Sequence edits to a minibinder against a Bartonella YadA-like membrane anchor

The target is the trimeric autotransporter adhesin YadA-like C-terminal membrane anchor domain-containing protein from Bartonella.

Target sequence: MKFETLSYVVEDVRKEARQAAAIGLAVSSLRYYDIPGSLSVSFGTGTWRSQSAIAFGAGYTSEDGNIRSNISVTSAGGHWGVGAGVTLRLR

Starting binder sequence: DLSPFSDEELVEMLRRFLRAAERVIESLPLRDGLALARAVRAVAAYVFESVSDPEERRRIRELREEFERFVEERARQ

Predicted complex (target, then binder):
Amino acid sequence: MKFETLSYVVEDVRKEARQAAAIGLAVSSLRYYDIPGSLSVSFGTGTWRSQSAIAFGAGYTSEDGNIRSNISVTSAGGHWGVGAGVTLRLR
Amino acid sequence: DLSPFSDEELVEMLRRFLRAAERVIESLPLRDGLALARAVRAVAAYVFESVSDPEERRRIRELREEFERFVEERARQ
């Protein structure tokens, strides 16, 4: 009984780690246009060691082109995450 | 593009996306936040067209209405 419980925990941890890797691949595949005033929608997917994830996001580049922002959501195996980014043009 | 995921999972992802989007929109200058809201709206529309279950489509409509109320309130700031 104790051995069976530990075995289930180890398998769950491995699955979660693979899901996290798949999520990283999915989010890393999202691309947003960098054109002043542009609006972007992007979709991505990732697969790692039989675990798959999807991601979708939205992005905006300011009218003067100096600020870019984005937001994304991702999911694998019923787990989800959200991310956001802001990029400032320094020159 | 979204067929590997169930309608229920897509709707839950959208819900979380819209909630997080509200936080990001609030953190930006007003004009930039409202512009980003237009892209967020496009994502919601895409998910709605990708979901076929009538109950789940109804849930998406509710989420979209809530998001639009948020945008309207923001625009009055």

All structures here are computational predictions, and each outcome is computed from the binding interface rather than measured.

The first design puts lysine in place of the binder's Arg31 and arginine in place of its Glu65. Predicted binding is about the same, and the starting sequence remains the incumbent. Arg31, in helix 2, only grazes target Glu63, while Glu65, in helix 3, has no consistent contact, so there is probably little to lose. The variant's position on the target is uncertain.

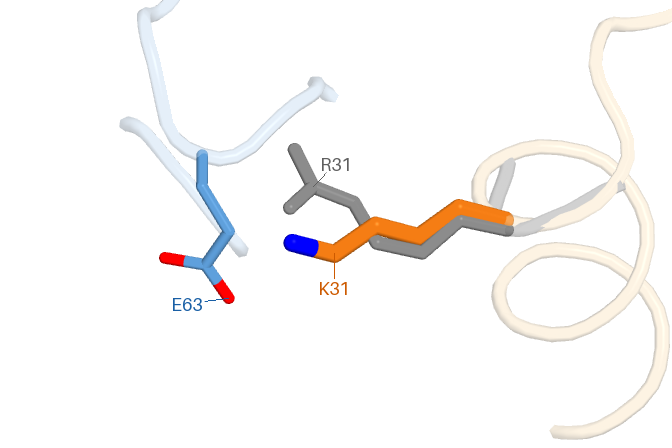
Lysine in place of binder Arg31 is shown near target Glu63, with the old side chain gray, the new one orange and the target residue blue. Only one of the repeated predictions is pictured each time, with dashes for its possible hydrogen bonds; a bond that most other predictions lack is treated as absent in the text.

Phenylalanine in place of Arg16, in binder helix 1, is predicted to impair binding. Arg16 lies against target Trp80, whereas the variant cannot be placed reliably. An aromatic partner might seem natural for tryptophan, but a rigid ring may fit here less well than a flexible, polar side chain.

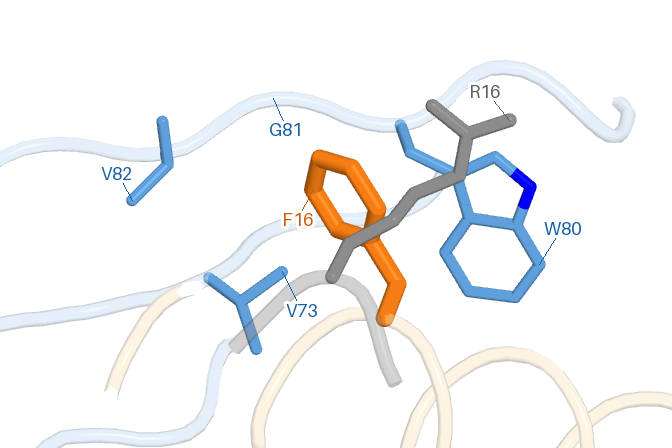
Phenylalanine in place of binder Arg16 is shown with target Val73, Trp80 and Val82.

Serine in place of Asp32 and tyrosine in place of Leu36, both in binder helix 2, make the modelled interaction weaker. In the incumbent, Asp32 rests against target Tyr60 and hydrogen-bonds to it, and Leu36 covers target Ala58, Gly59 and Tyr60. No dependable arrangement emerges for the variant. Serine may be too short to keep the bond, or tyrosine too bulky for the leucine's space.

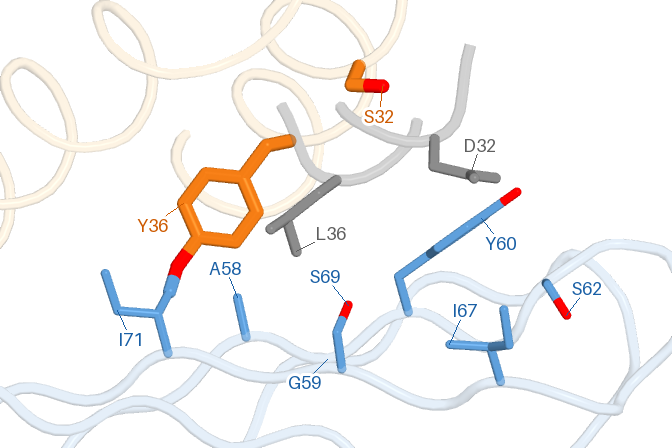
Tyrosine in place of binder Leu36 and serine in place of Asp32 appear with target Ala58, Gly59 and Tyr60.

With isoleucine in place of Phe5, in the loop before binder helix 1, predicted binding is essentially unchanged, and the incumbent stays. Phenylalanine touches target Ala53 and Ile54, while isoleucine reaches only Ile54. A smaller hydrophobic side chain apparently does much the same job.

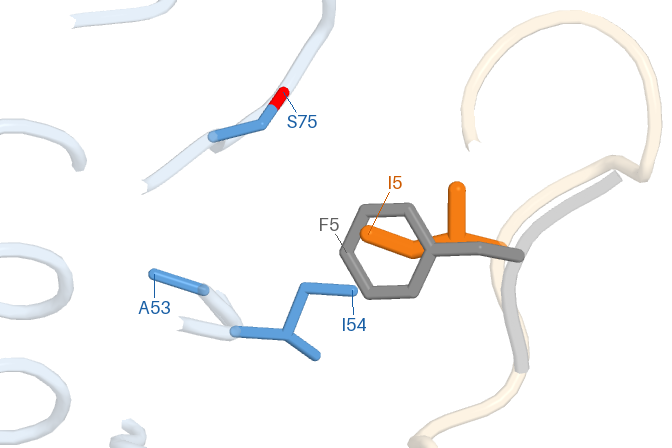
Isoleucine in place of binder Phe5 is drawn beside target Ala53, Ile54 and Ser75.

The next design has glutamine in place of Val24, in binder helix 1. The modelled interaction gets much stronger, and this design becomes the incumbent. Valine sits against target Ile71; glutamine instead touches target Ala84 and hydrogen-bonds to target Ser69 and the backbone of Gly85. Its longer side chain ends in an amide that can both donate and accept hydrogen bonds, which probably suits these polar groups. New packing elsewhere may also contribute: binder Ala21 and Leu36 meet target Ile71, and binder Ala39 meets target Ala58.

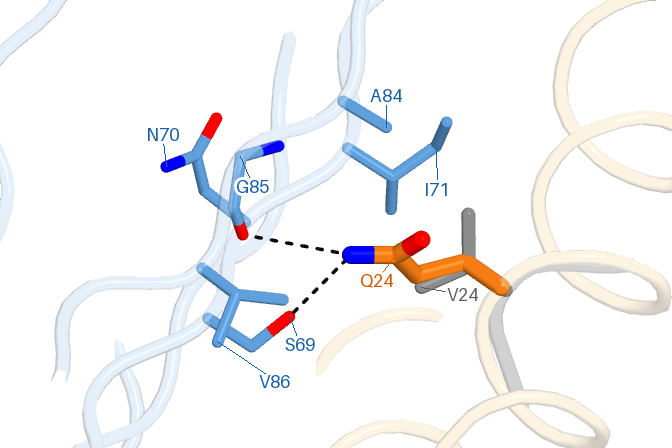
Glutamine in place of binder Val24 is shown with target Ser69, Ile71, Ala84 and Gly85.

Leucine in place of Glu26, in binder helix 1, together with arginine in place of Glu65, in helix 3, is computed to be roughly neutral. Neither position holds a consistent contact with the target before or after the edits, which fits the outcome. The incumbent is retained.

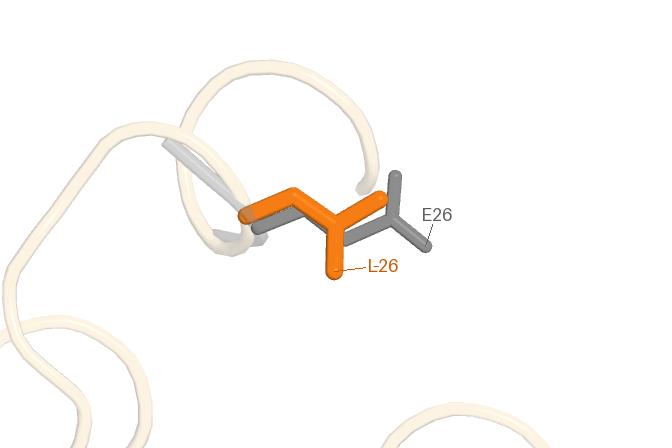
Leucine in place of binder Glu26 is shown with no target residue near enough to draw.

Glutamine in place of Arg16, combined with leucine in place of Glu26, is predicted to improve binding, and both binder edits are carried forward. Gln16 lies against target Trp80 as arginine did, and Leu26 still has no regular partner on the target, so the contacts do not explain the gain. The previous design suggests that position 16 matters more, but Leu26 had a different companion edit there, and neither is tested alone.

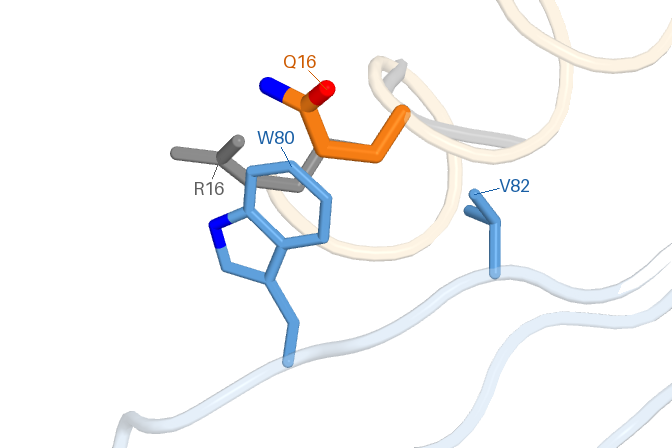
Glutamine in place of binder Arg16 appears beside target Trp80 and Val82.

A binder with valine in place of Gln24 and alanine in place of Arg38 is far less likely to bind, by the model. Valine cannot make the side-chain hydrogen bonds to target Ser69 and Gly85, and alanine removes most of a helix 2 side chain that leans on target Leu39. The variant has no reliable placement, and either loss could contribute.

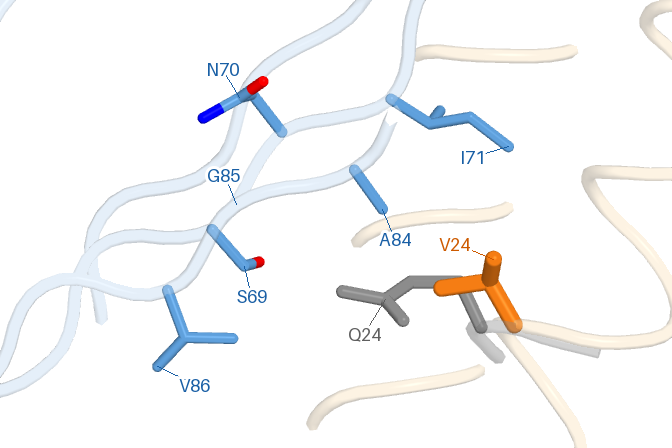
Valine in place of binder Gln24 is drawn with target Ser69, Ile71, Ala84 and Gly85.

Tryptophan in place of Val43, in binder helix 2, is computed to be strongly unfavorable. Valine nestles among target Val41, Phe56 and Ala58, whereas the tryptophan variant yields no trustworthy complex. Although the patch is hydrophobic, the large indole ring probably cannot fit without pushing the helix away.

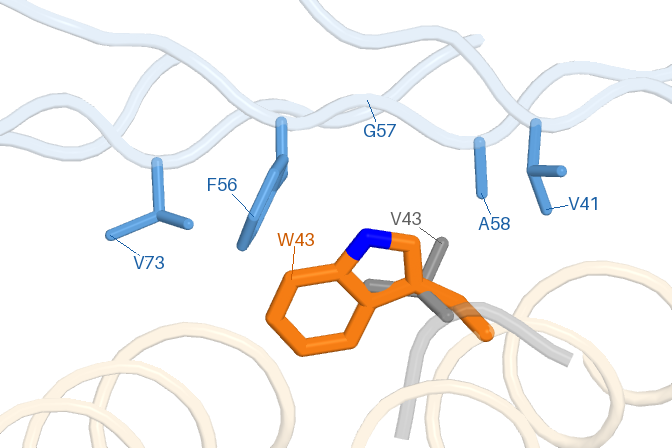
Tryptophan in place of binder Val43 is shown with target Val41, Phe56 and Ala58.

Another design changes binder helix 2, with glutamate in place of Arg38 and alanine in place of Ser50. Predicted binding is stronger, and both edits join the incumbent. Glu38 keeps arginine's contact with target Leu39, and position 50 has no consistent contact either way, leaving the gain unexplained by contacts. The charge reversal or alanine's preference for helices could be responsible, but the pair does not distinguish them.

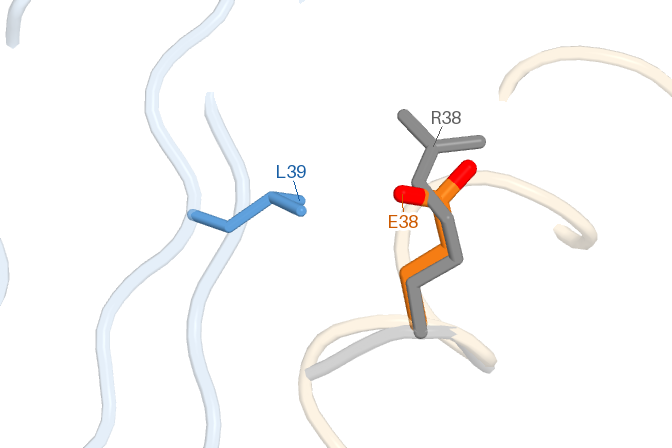
Glutamate in place of binder Arg38 appears next to target Leu39.

With phenylalanine in place of Ala35 and methionine in place of Leu36, also in binder helix 2, the modelled interaction gets much weaker. Ala35 sits against target Tyr60, but phenylalanine only brushes target Leu39 and Glu63. Methionine keeps Tyr60 and exchanges target Gly59 for Ala58, Ser69 and Asn70. Elsewhere, binder Ala21, Leu28 and Val43 lose target Ile71, Ser69 and Ala58, respectively. Losses this widespread suggest that the new side chains shift the way both helices sit.

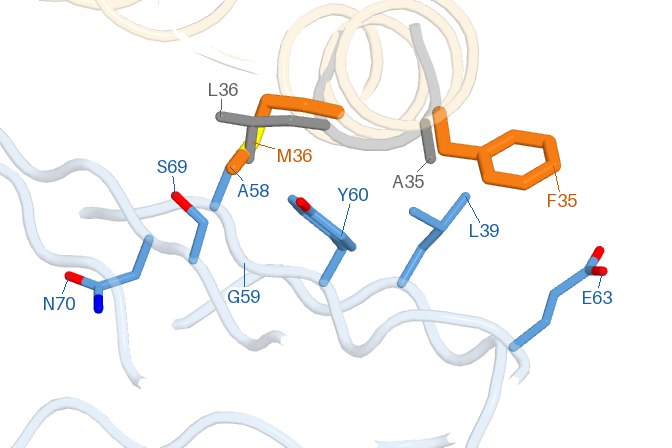
Methionine in place of binder Leu36 and phenylalanine in place of Ala35 are shown with target Leu39, Ala58, Tyr60, Glu63 and Ser69.

Leucine in place of the binder's Ala39, in helix 2, is predicted to impair binding severely. The alanine fits against the target's Leu39 and Ala58, and the variant's placement is unresolved. The helix probably approaches the target strands so closely here that a methyl group fits and a branched side chain does not.

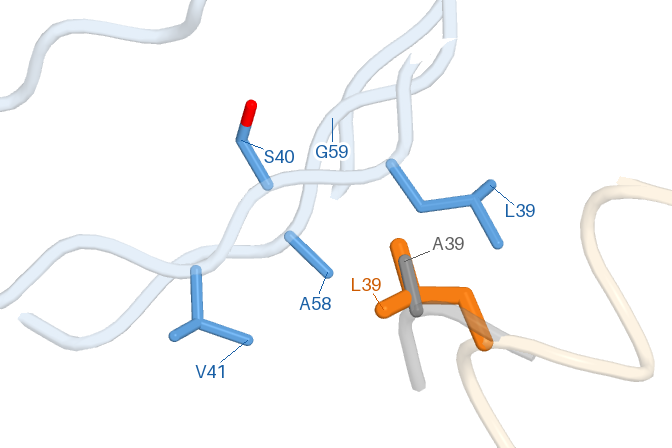
Leucine in place of binder Ala39 is drawn with target Leu39, Val41 and Ala58.

When the binder carries asparagine in place of Phe5 and aspartate in place of Gln16, predicted binding is much weaker. Phe5 covers target Ala53, Ile54 and Ser75 in the incumbent, while Asn5 merely skims target Ser75 and Gly78. Binder Tyr46 also loses target Val41. Asp16 stays against target Trp80 and adds a hydrogen bond to it, and binder Met13 now touches Trp80 too. Lost hydrophobic packing in the loop plausibly outweighs these additions, though the new charge at position 16 may have its own cost.

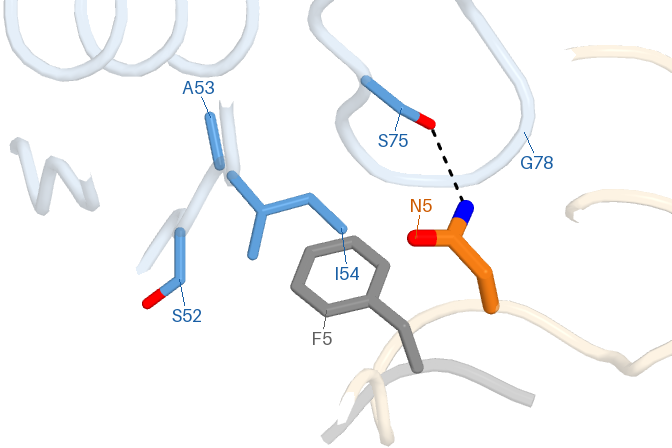
Asparagine in place of binder Phe5 appears with target Ala53, Ile54, Ser75 and Gly78.

Valine in place of the binder's Gln24, now as a single edit, makes the modelled interaction much weaker. Valine returns to target Ile71, and the hydrogen bonds to target Ser69 and the Gly85 backbone disappear. This reversal isolates position 24 and supports the inference that hydrophobic packing there does not replace the amide's polar contacts.

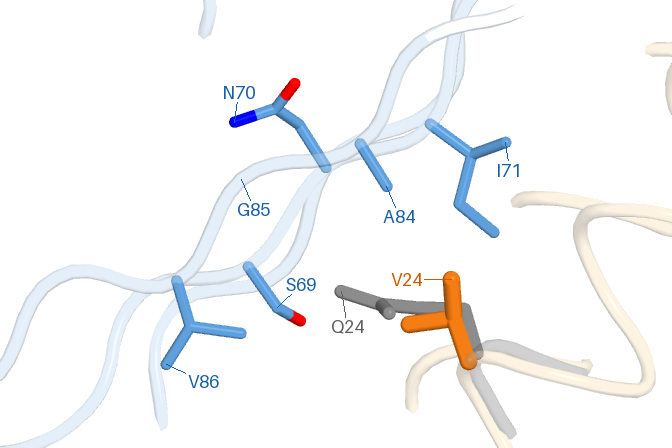
Valine in place of binder Gln24 is shown among target Ser69, Ile71, Ala84 and Gly85.

Asparagine in place of Glu9 and threonine in place of Gln24, both in binder helix 1, are together computed to be unfavorable. Position 9 gives up only a faint contact with target Gly78. Threonine lacks glutamine's hydrogen bonds and just grazes target Ile71 and Ala84, while binder Ala21 parts from Ile71. Though polar, threonine is probably too short to reach the same partners; a contribution from Asn9 cannot be excluded.

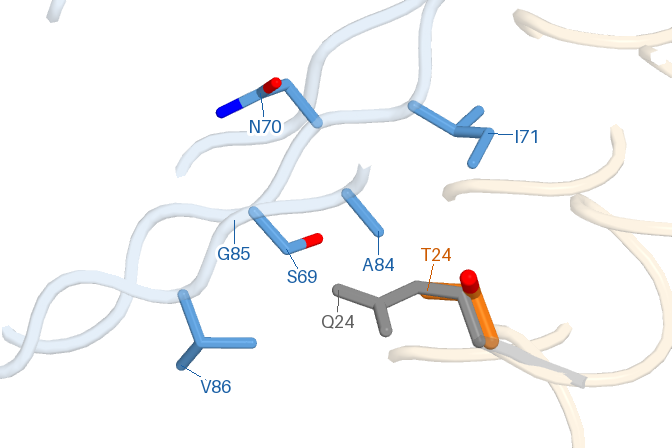
Threonine in place of binder Gln24 is drawn near target Ser69, Ile71, Ala84 and Gly85.

Lysine in place of Gln24, paired with serine in place of Tyr46 in helix 2, leaves the binder much less likely to bind, by the model. Lysine keeps the hydrogen bond to target Ser69 but not the one to the Gly85 backbone, perhaps because its charged tip can only donate. Serine still touches target Phe43 but lacks tyrosine's reach to target Val41. Binder Ala21 and Leu28 also lose target Ile71 and Ser69, respectively. Either edit may account for the decline.

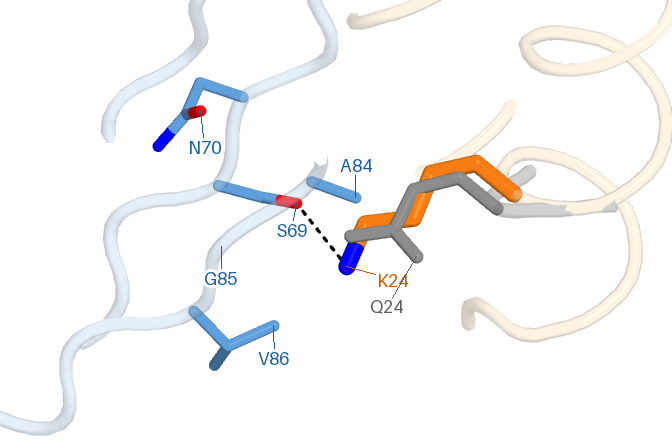
Lysine in place of binder Gln24 appears with target Ser69, Ala84 and Gly85.

Arginine in place of both Phe17, in binder helix 1, and Tyr46, in helix 2, is predicted to impair binding greatly. Phe17 spans target Phe56, Gly57, Ile71, Ser72 and Val73, and Tyr46 lies over target Val41 and Phe43. The variant cannot be positioned with confidence. Charged groups are costly to bury and are probably poor substitutes for aromatic rings on these largely nonpolar surfaces.

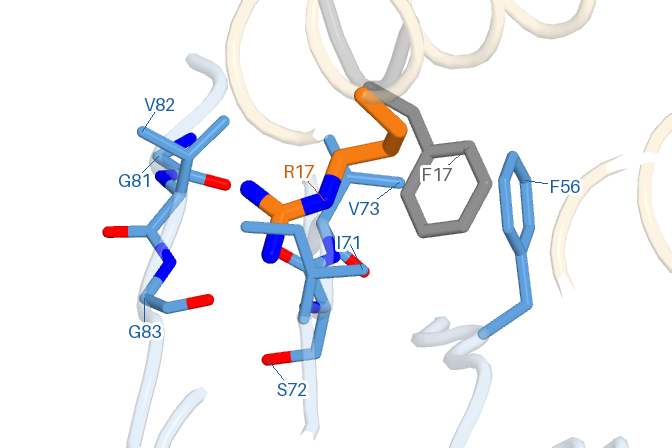
Arginine in place of binder Phe17 is shown with target Phe56, Ile71, Ser72 and Val73, with the variant overlaid on the incumbent's pose.

The best design overall carries glutamine in place of Arg16 and of Val24, leucine in place of Glu26, glutamate in place of Arg38 and alanine in place of Ser50. Its predicted binding is much stronger than that of the starting binder, and its interface is modelled with confidence.

Final binder sequence: DLSPFSDEELVEMLRQFLRAAERQILSLPLRDGLALAEAVRAVAAYVFEAVSDPEERRRIRELREEFERFVEERARQ

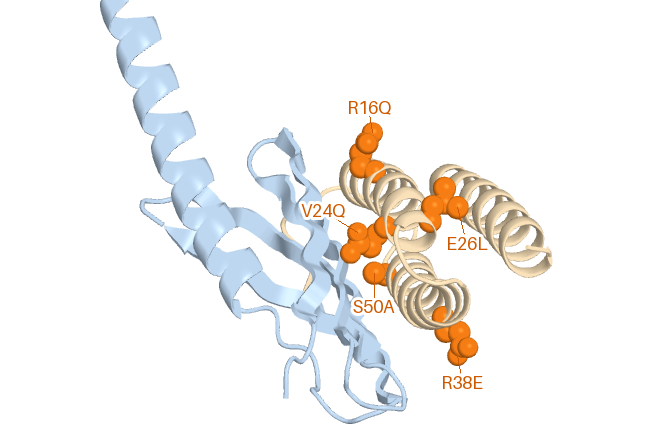
The whole final complex is shown with the target pale blue, the binder pale orange and the side chains that differ from the start as orange spheres.

The predictions favor a binder that lays two helices closely across the target's largely hydrophobic strands, with well-placed polar contacts. The clearest preference is for glutamine at binder position 24, whose amide reaches target Ser69 and the Gly85 backbone. Valine is computed to be much poorer there, and the designs with threonine or lysine, each carrying a second edit, also fall behind. Binder Phe5, Met13 and Phe17 cover the surface around target Ile54, Phe56, Ile71 and Val73, while binder Val43, Tyr46 and Val47 cover target Val41, Phe43 and Phe56. These positions appear to need hydrophobic or aromatic side chains, with isoleucine tolerated at 5, although 13 and 47 are untested.

The predictions also favor keeping compact side chains at binder Ala39 and Val43 and, on the evidence of paired edits, keeping Asp32, Ala35 and Leu36 around target Tyr60. Binder Gln16 beside target Trp80 and binder Glu38 beside target Leu39 are favored in combination with Leu26 and Ala50, respectively. The changes to avoid are added bulk where helix 2 lies close to the target, phenylalanine at 16, loss of the amide at 24 and, probably, polar or charged replacements for the interface's aromatic residues.